# Side chains at the interface of a minibinder and a bacteriocin immunity protein

The starting design is an 86-residue minibinder that lays its second and third helices against a helical target, a bacteriocin immunity protein from Candidatus Roizmanbacteria. All complexes here are models, and all binding outcomes are predictions drawn from them.

Target: MSYLNNSKLIVGNVAMDLQRAASELYTNNDKLALVFLNHATKAINRSTDKELLKIYKKNIVKNLSYSNNEERIKISDKINTLSNILLTGLI

Starting binder: MTRFERRLRRRLRRTSRQFERLIRRRFGDGGGIPPYVTDSEDVLYTFYFRLADNLRTTTRFYLNTGRLRRARAALRLFERIARRLA

Predicted complex (target, then binder):
């Protein structure tokens, strides 16, 4: 029972971290956004669910590097979208 | 305030009231959602309550910062998880 629950807990925690990363990036808190993003990536890497890892790696933003507010908001939106994808699969 | 925003805020209030009833029913009055639980069926179920609470907070944040499309997305997930907890 705990092994099945652990997988869902990982997904839920990752999704919440991604929501927080997106929100912090939206409000220009780049350092904190990166903390949540790194925490999410670290947590997902502990998952044994290969399909989940594939979805995450395919869709996760590769960097928080941006030149202007429009790019920052787009990156924030991509992070938020991945969180919603994971939550839709979990709920 | 726009008609769209007003509708989202009404939906949020309705589901928040439902969620508060679910919390009281599951965890009793005054205590709220337990801050930490461990390895059991109750751990996962309690975690879903925390996820719902996070979605409620996220919805409120996006409403209050004017990101209505993000607010609606979070609200739909909040509504969905609240139905599953009911």
């Amino acid at each position: 029972m705990s092994y099945l629950n652990n997988s869902k807990l990982i997904v839920g925690n990752v999704a919440m971290d991604l929501q927080r990363a997106a929100s912090e990036l939206y409000t220009n808190n780049d350092k904190l956004a990166l903390v949540f993003l790194n925490h999410a990536t670290k947590a997902i890497n502990r998952s044994t669910d290969k399909e989940l890892l594939k979805i995450y790696k395919k869709n996760i933003v590769k960097n928080l590097s941006y030149s202007n507010n429009e790019e920052r908001i787009k990156i924030s939106d991509k992070i938020n979208t991945l969180s919603n994808i994971l939550l839709t699969g979990l709920i | 305030m726009t008609r769209f925003e007003r509708r989202l805020r009404r939906r949020l209030r309705r589901t928040s009231r439902q969620f508060e009833r679910l919390i009281r029913r599951r965890f009793g009055d005054g205590g709220g959602i337990p801050p930490y639980v461990t390895d059991s069926e109750d751990v996962l179920y309690t975690f879903y309550f925390r996820l719902a609470d996070n979605l409620r907070t996220t919805t409120r944040f996006y409403l209050n910062t004017g990101r209505l499309r993000r607010a609606r997305a979070a609200l739909r997930l909040f509504e969905r998880i609240a139905r599953r907890l009911a």

Binder helix 2 runs from target L9, past M16, to S23 and T27. In the following loop, binder R67 forms a salt bridge with target D77. So does R70 of helix 3, a helix that continues toward target L87 and I91. Each variant mutates the best binder so far, the template, and is compared with it.

## Helix 3 and the end of helix 2

Y62L with I81K is predicted to impair binding. Binder Y62, late in helix 2, only grazes the target, while I81 in helix 3 rests on target I91. Neither replacement keeps a steady contact, and the binder sits differently, so neither mutation can be blamed alone.

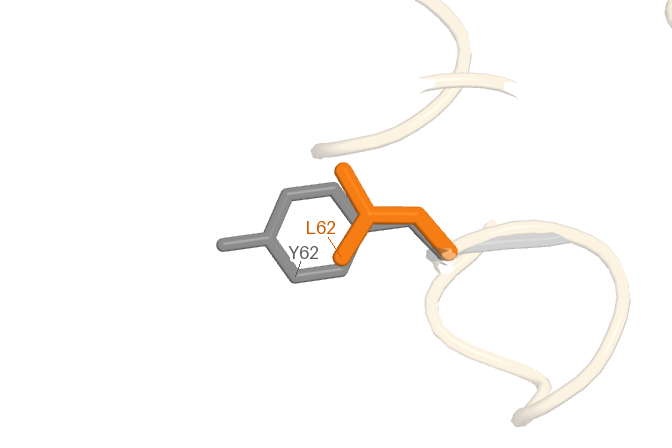
Y62L, with the old binder overlaid on the new pose and no target residue near enough to draw; close-ups show old side chains in gray, new ones in orange and target residues in blue. These views use one predicted model apiece and draw its polar contacts as dashes; the discussion ignores those that don't recur across predictions.

L77F with I81Q also gives a poorer predicted binder. These helix 3 positions lose their packing on target L87 and I91, and the pose changes again. The larger ring, the polar amide or both may be a poor match for this aliphatic surface.

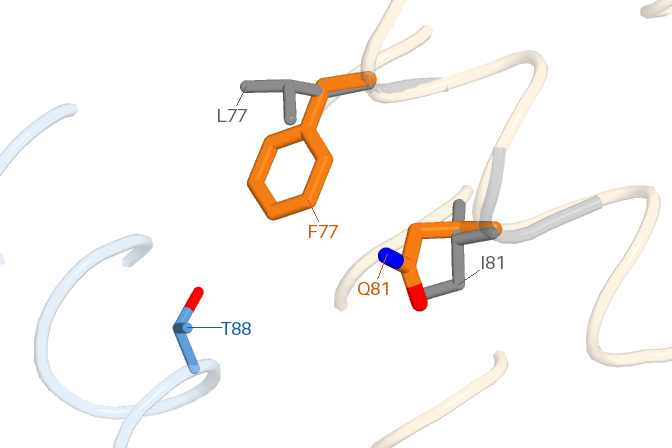
L77F and I81Q near target T88, with the old binder overlaid on the new pose.

With F61Q, predicted affinity falls. The helix 2 phenylalanine covers target S23 and T27, whereas glutamine only hydrogen-bonds to S23. That bond apparently does not repay the lost packing, and the starting design remains the template.

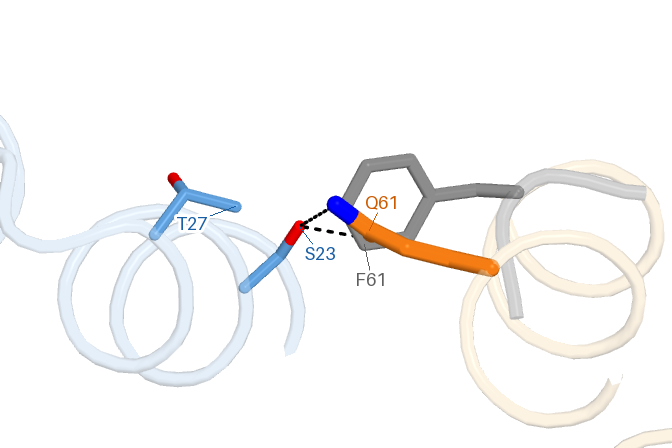
F61Q beside target S23 and T27.

## Helix 2 along target L9 and M16

L51I is predicted to bind far more tightly and becomes the template. Leucine in the middle of helix 2 touches target M16 and L87; isoleucine, which branches closer to the backbone, keeps only M16. These contacts do not explain the gain.

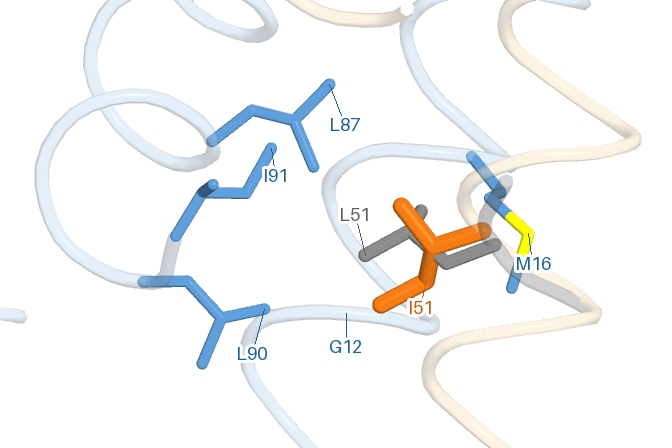
L51I among target G12, M16, L87, L90 and I91.

V43A with F47Q is predicted to improve binding, and both mutations are carried forward. Early in helix 2, alanine settles against target L9, which valine only brushed. Glutamine gives up the ring's contact with target M16, still packs on L9 and G12, and hydrogen-bonds to N13 and the L9 backbone. An amide plausibly suits this partly polar surface, though the credit belongs to the pair. Binder I51 also regains target L87.

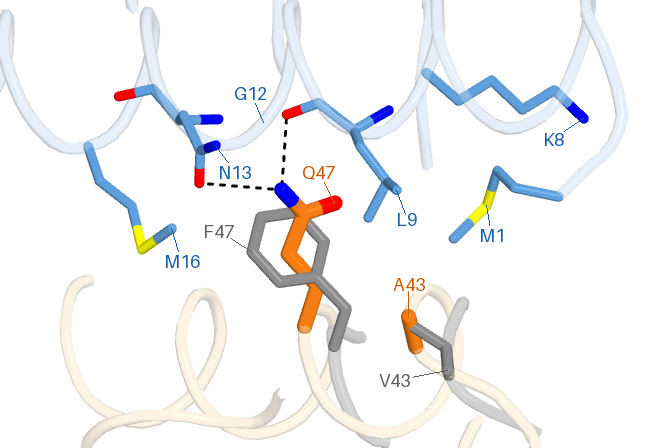
V43A and F47Q near target K8, L9, G12, N13 and M16.

## The patch around target Y26

On the new template, F61Q is predicted to bind far more weakly. The ring now spans target S23, Y26 and T27, and glutamine again replaces its packing with a hydrogen bond to S23.

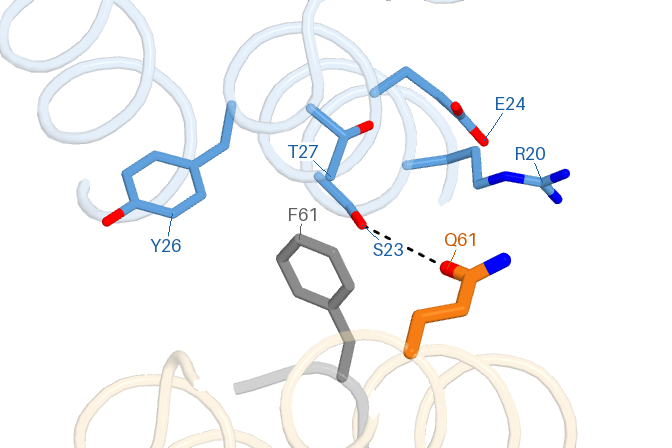
F61Q facing target S23, Y26 and T27.

R67Q lowers predicted affinity. Glutamine in the loop still leans on target Y26 but, being neutral, cannot form the salt bridge with D77. The charge seems to matter here.

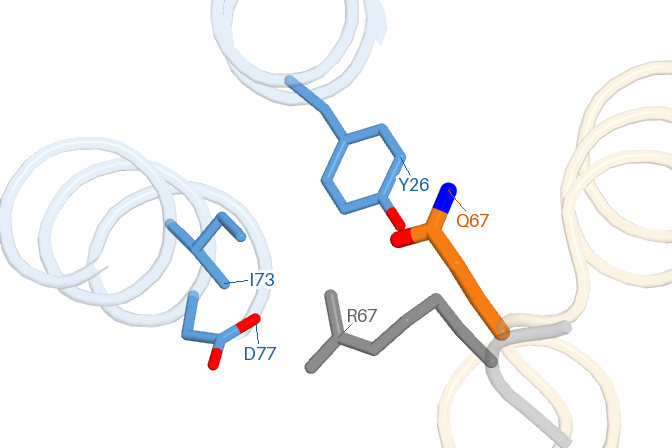
R67Q near target Y26, I73 and D77.

T58L with F61Q leaves predicted binding about the same, and the template stays. Binder T58 scarcely reaches target Q19, while leucine packs on both Q19 and S23. Q61 bonds to target S23 and touches Y26. Since F61Q alone is very costly on this template, T58L appears to compensate, perhaps by supplying nonpolar surface one helical turn away.

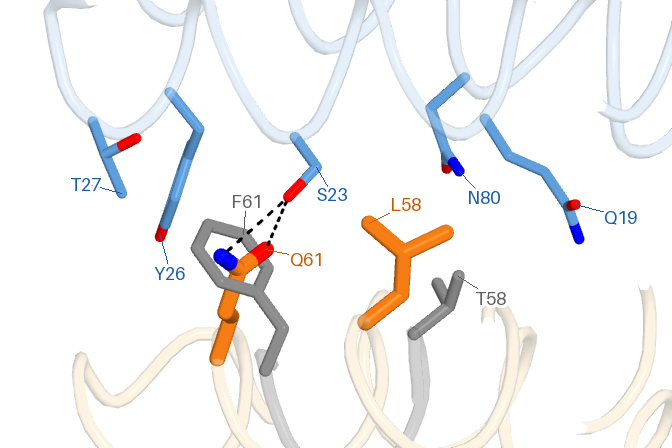
T58L and F61Q near target Q19, S23, Y26 and T27.

## The center, around target L87

The reversion I51L makes little difference to predicted affinity. Leucine keeps target M16 and L87 and adds G12. The earlier advantage of isoleucine therefore seems to depend on context, since the template now carries A43 and Q47.

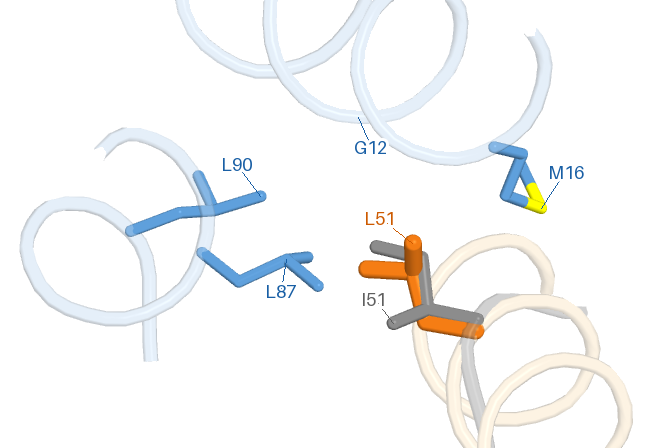
I51L among target G12, M16, L87 and L90.

L55F is a much poorer predicted binder. Both side chains touch target L87 from helix 2, but with phenylalanine, binder F61 loses target S23 and binder R70 loses contacts with target N80 and the D77 backbone. The ring may be too bulky to let its neighbors seat properly.

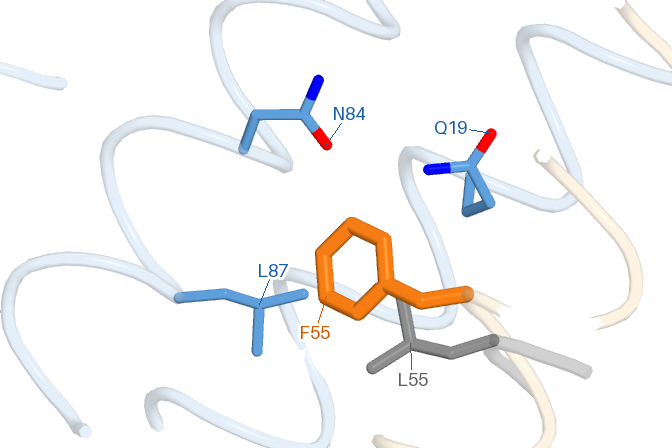
L55F near target Q19, N84 and L87.

## The surface at target S23

F61R is predicted to impair binding. Arginine keeps target S23 and gains a salt bridge with E24, but leaves Y26 and T27. An ion pair at the edge appears to be worth less than covering this patch.

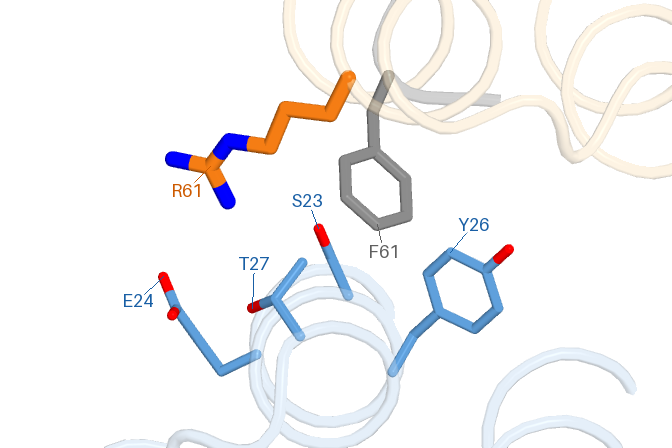
F61R near target S23, E24, Y26 and T27.

With F61T, predicted affinity falls steeply. Threonine hardly reaches target S23 and loses Y26 and T27, so it is probably too short for this position.

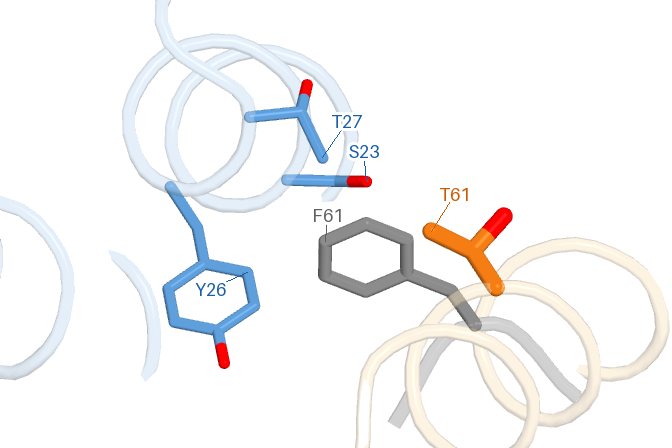
F61T opposite target S23, Y26 and T27.

## The target's C-terminal end and M16

L77I is predicted to bind more weakly. In this template, binder L77 touches target N84, L87 and I91. Isoleucine loses I91, and binder R80 loses its hydrogen bond to the target T88 backbone. Shape evidently matters even when size and hydrophobicity are unchanged.

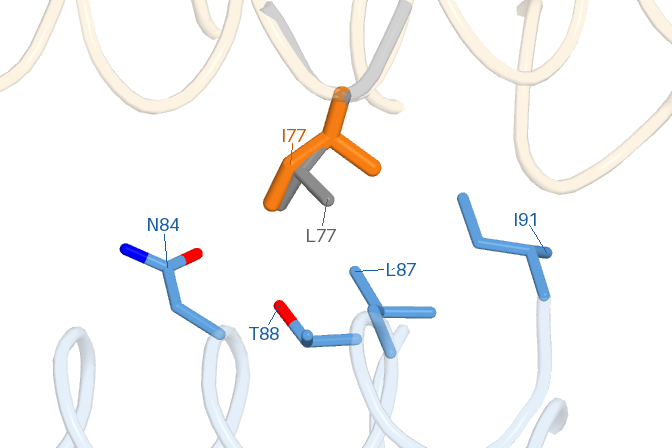
L77I among target N84, L87, T88 and I91.

R50T with I51M gives a comparable predicted binder and is not kept. Threonine touches target M16 as arginine did. Methionine retains target M16 and L87 and extends to L90, but binder Y48 loses L90, so the new contact may simply replace an old one.

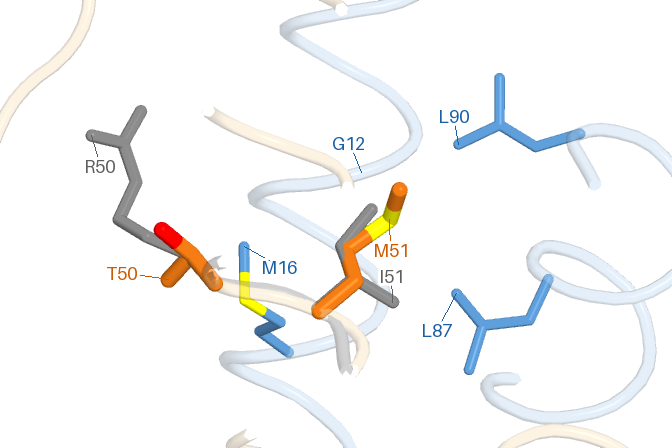
R50T and I51M near target G12, M16, L87 and L90.

## Helix 2 from target M16 to T27

F61L leaves predicted affinity essentially level, so the template is unchanged. Leucine covers target S23, Y26 and T27 just as phenylalanine does. This suggests that the patch needs nonpolar bulk with enough reach, and that aromaticity is optional.

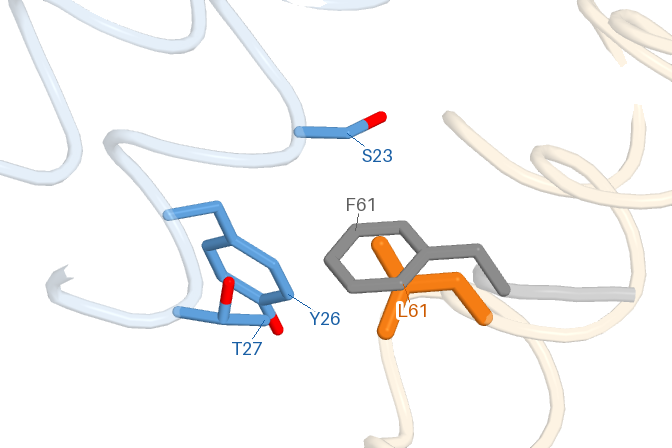
F61L against target S23, Y26 and T27.

R50V is predicted to bind about as tightly as the template. Valine preserves the contact with target M16, which implies that arginine's charge and length contribute little here.

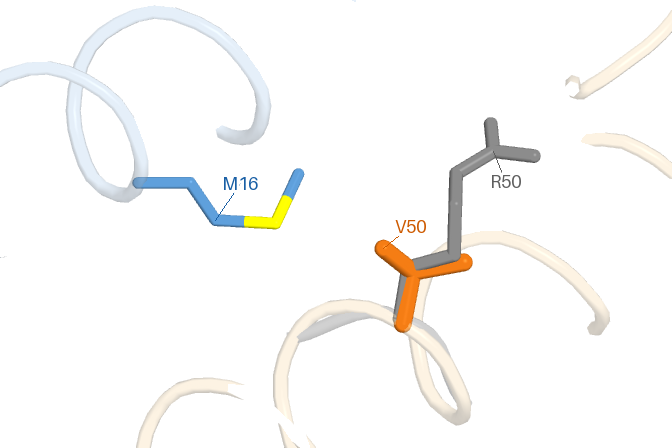
R50V beside target M16.

N54L with I81M has no clear effect on predicted binding and is not carried forward. Leucine extends the contact with target M16 to Q19 and R20, and methionine stays on I91. Meanwhile, binder R70 trades hydrogen bonds to target T81 and the D77 backbone for one to S76, which may offset the added packing.

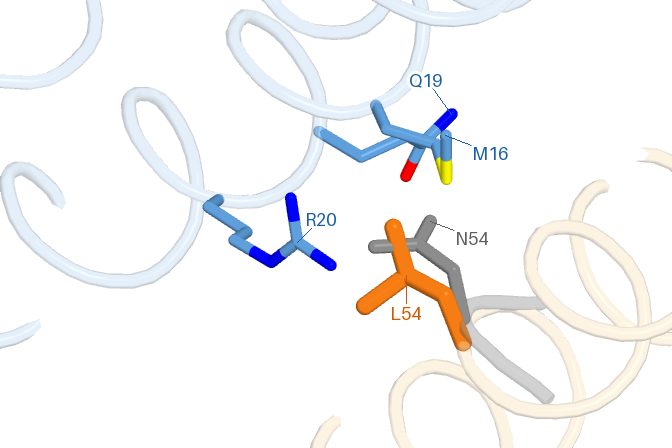
N54L near target M16, Q19 and R20.

T58S is a poorer predicted binder. Both residues only skim target Q19, so their own contacts do not explain the loss. Removing the methyl group may act indirectly, as binder Y62 leaves target N80 and binder R70 again shifts toward target S76, although similar shifts are tolerated in the previous variant.

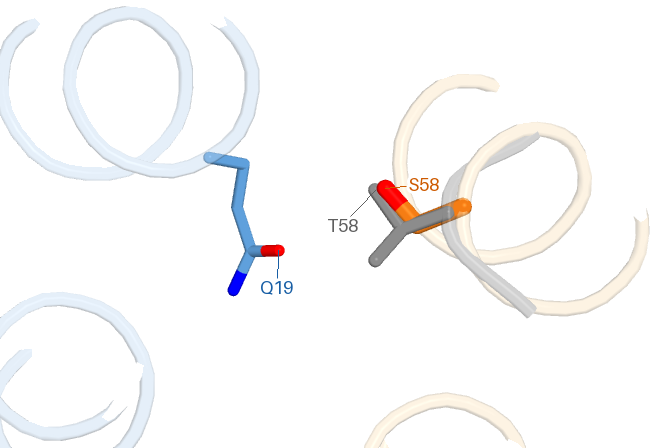
T58S beside target Q19.

## Where helix 2 meets the loop

F61I with R67E is predicted to impair binding. Isoleucine touches only target S23, losing Y26 and T27. Glutamate keeps target Y26 but loses the salt bridge and brings a like charge near D77. Either change could account for the decline.

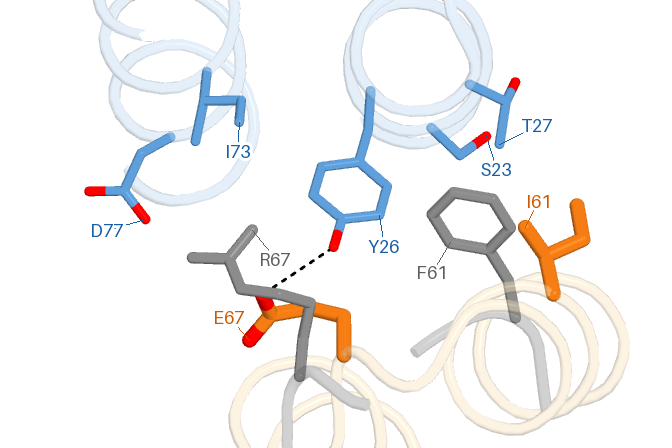
F61I and R67E near target S23, Y26, T27, I73 and D77.

## The whole interface

The best design overall carries V43A, F47Q and L51I. It is predicted to bind far more tightly than the starting design, and its interface is modeled with confidence.

Final binder: MTRFERRLRRRLRRTSRQFERLIRRRFGDGGGIPPYVTDSEDALYTQYFRIADNLRTTTRFYLNTGRLRRARAALRLFERIARRLA

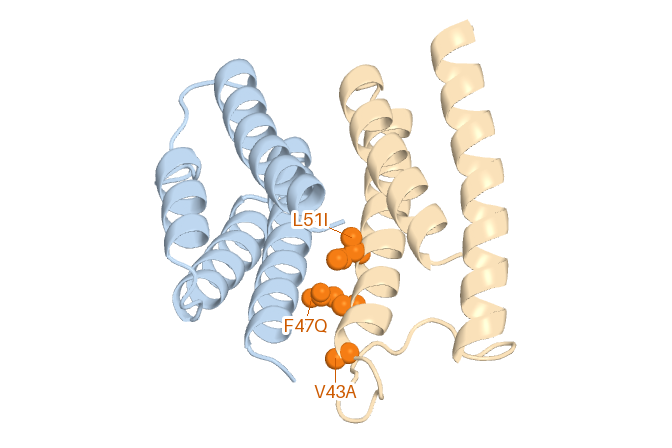
The final complex, with the target in pale blue, the binder in pale orange and the side chains that differ from the start as orange spheres.

Along binder helix 2, the predictions favor a small residue at 43 paired with glutamine at 47, which combines packing on target L9 with hydrogen bonding to N13. Against target M16 and L87, they favor aliphatic side chains: isoleucine at binder 51, where leucine does about as well once A43 and Q47 are present, and leucine at 55. Binder 61 should cover target S23, Y26 and T27 with phenylalanine or leucine, while binder 50 tolerates shorter, uncharged residues.

Beyond helix 2, the predictions favor arginine at binder 67, which joins R70 in pairing with target D77. They also favor leucine at binder 77 and a nonpolar residue at 81 against the target's C-terminal end.

The changes to avoid are a ring at binder 55, serine at 58, isoleucine at 77, loss of the positive charge at 67, and a short or polar residue at 61 without compensating packing nearby. In these models, a new hydrogen bond or salt bridge does not by itself make up for uncovering the patch around target Y26.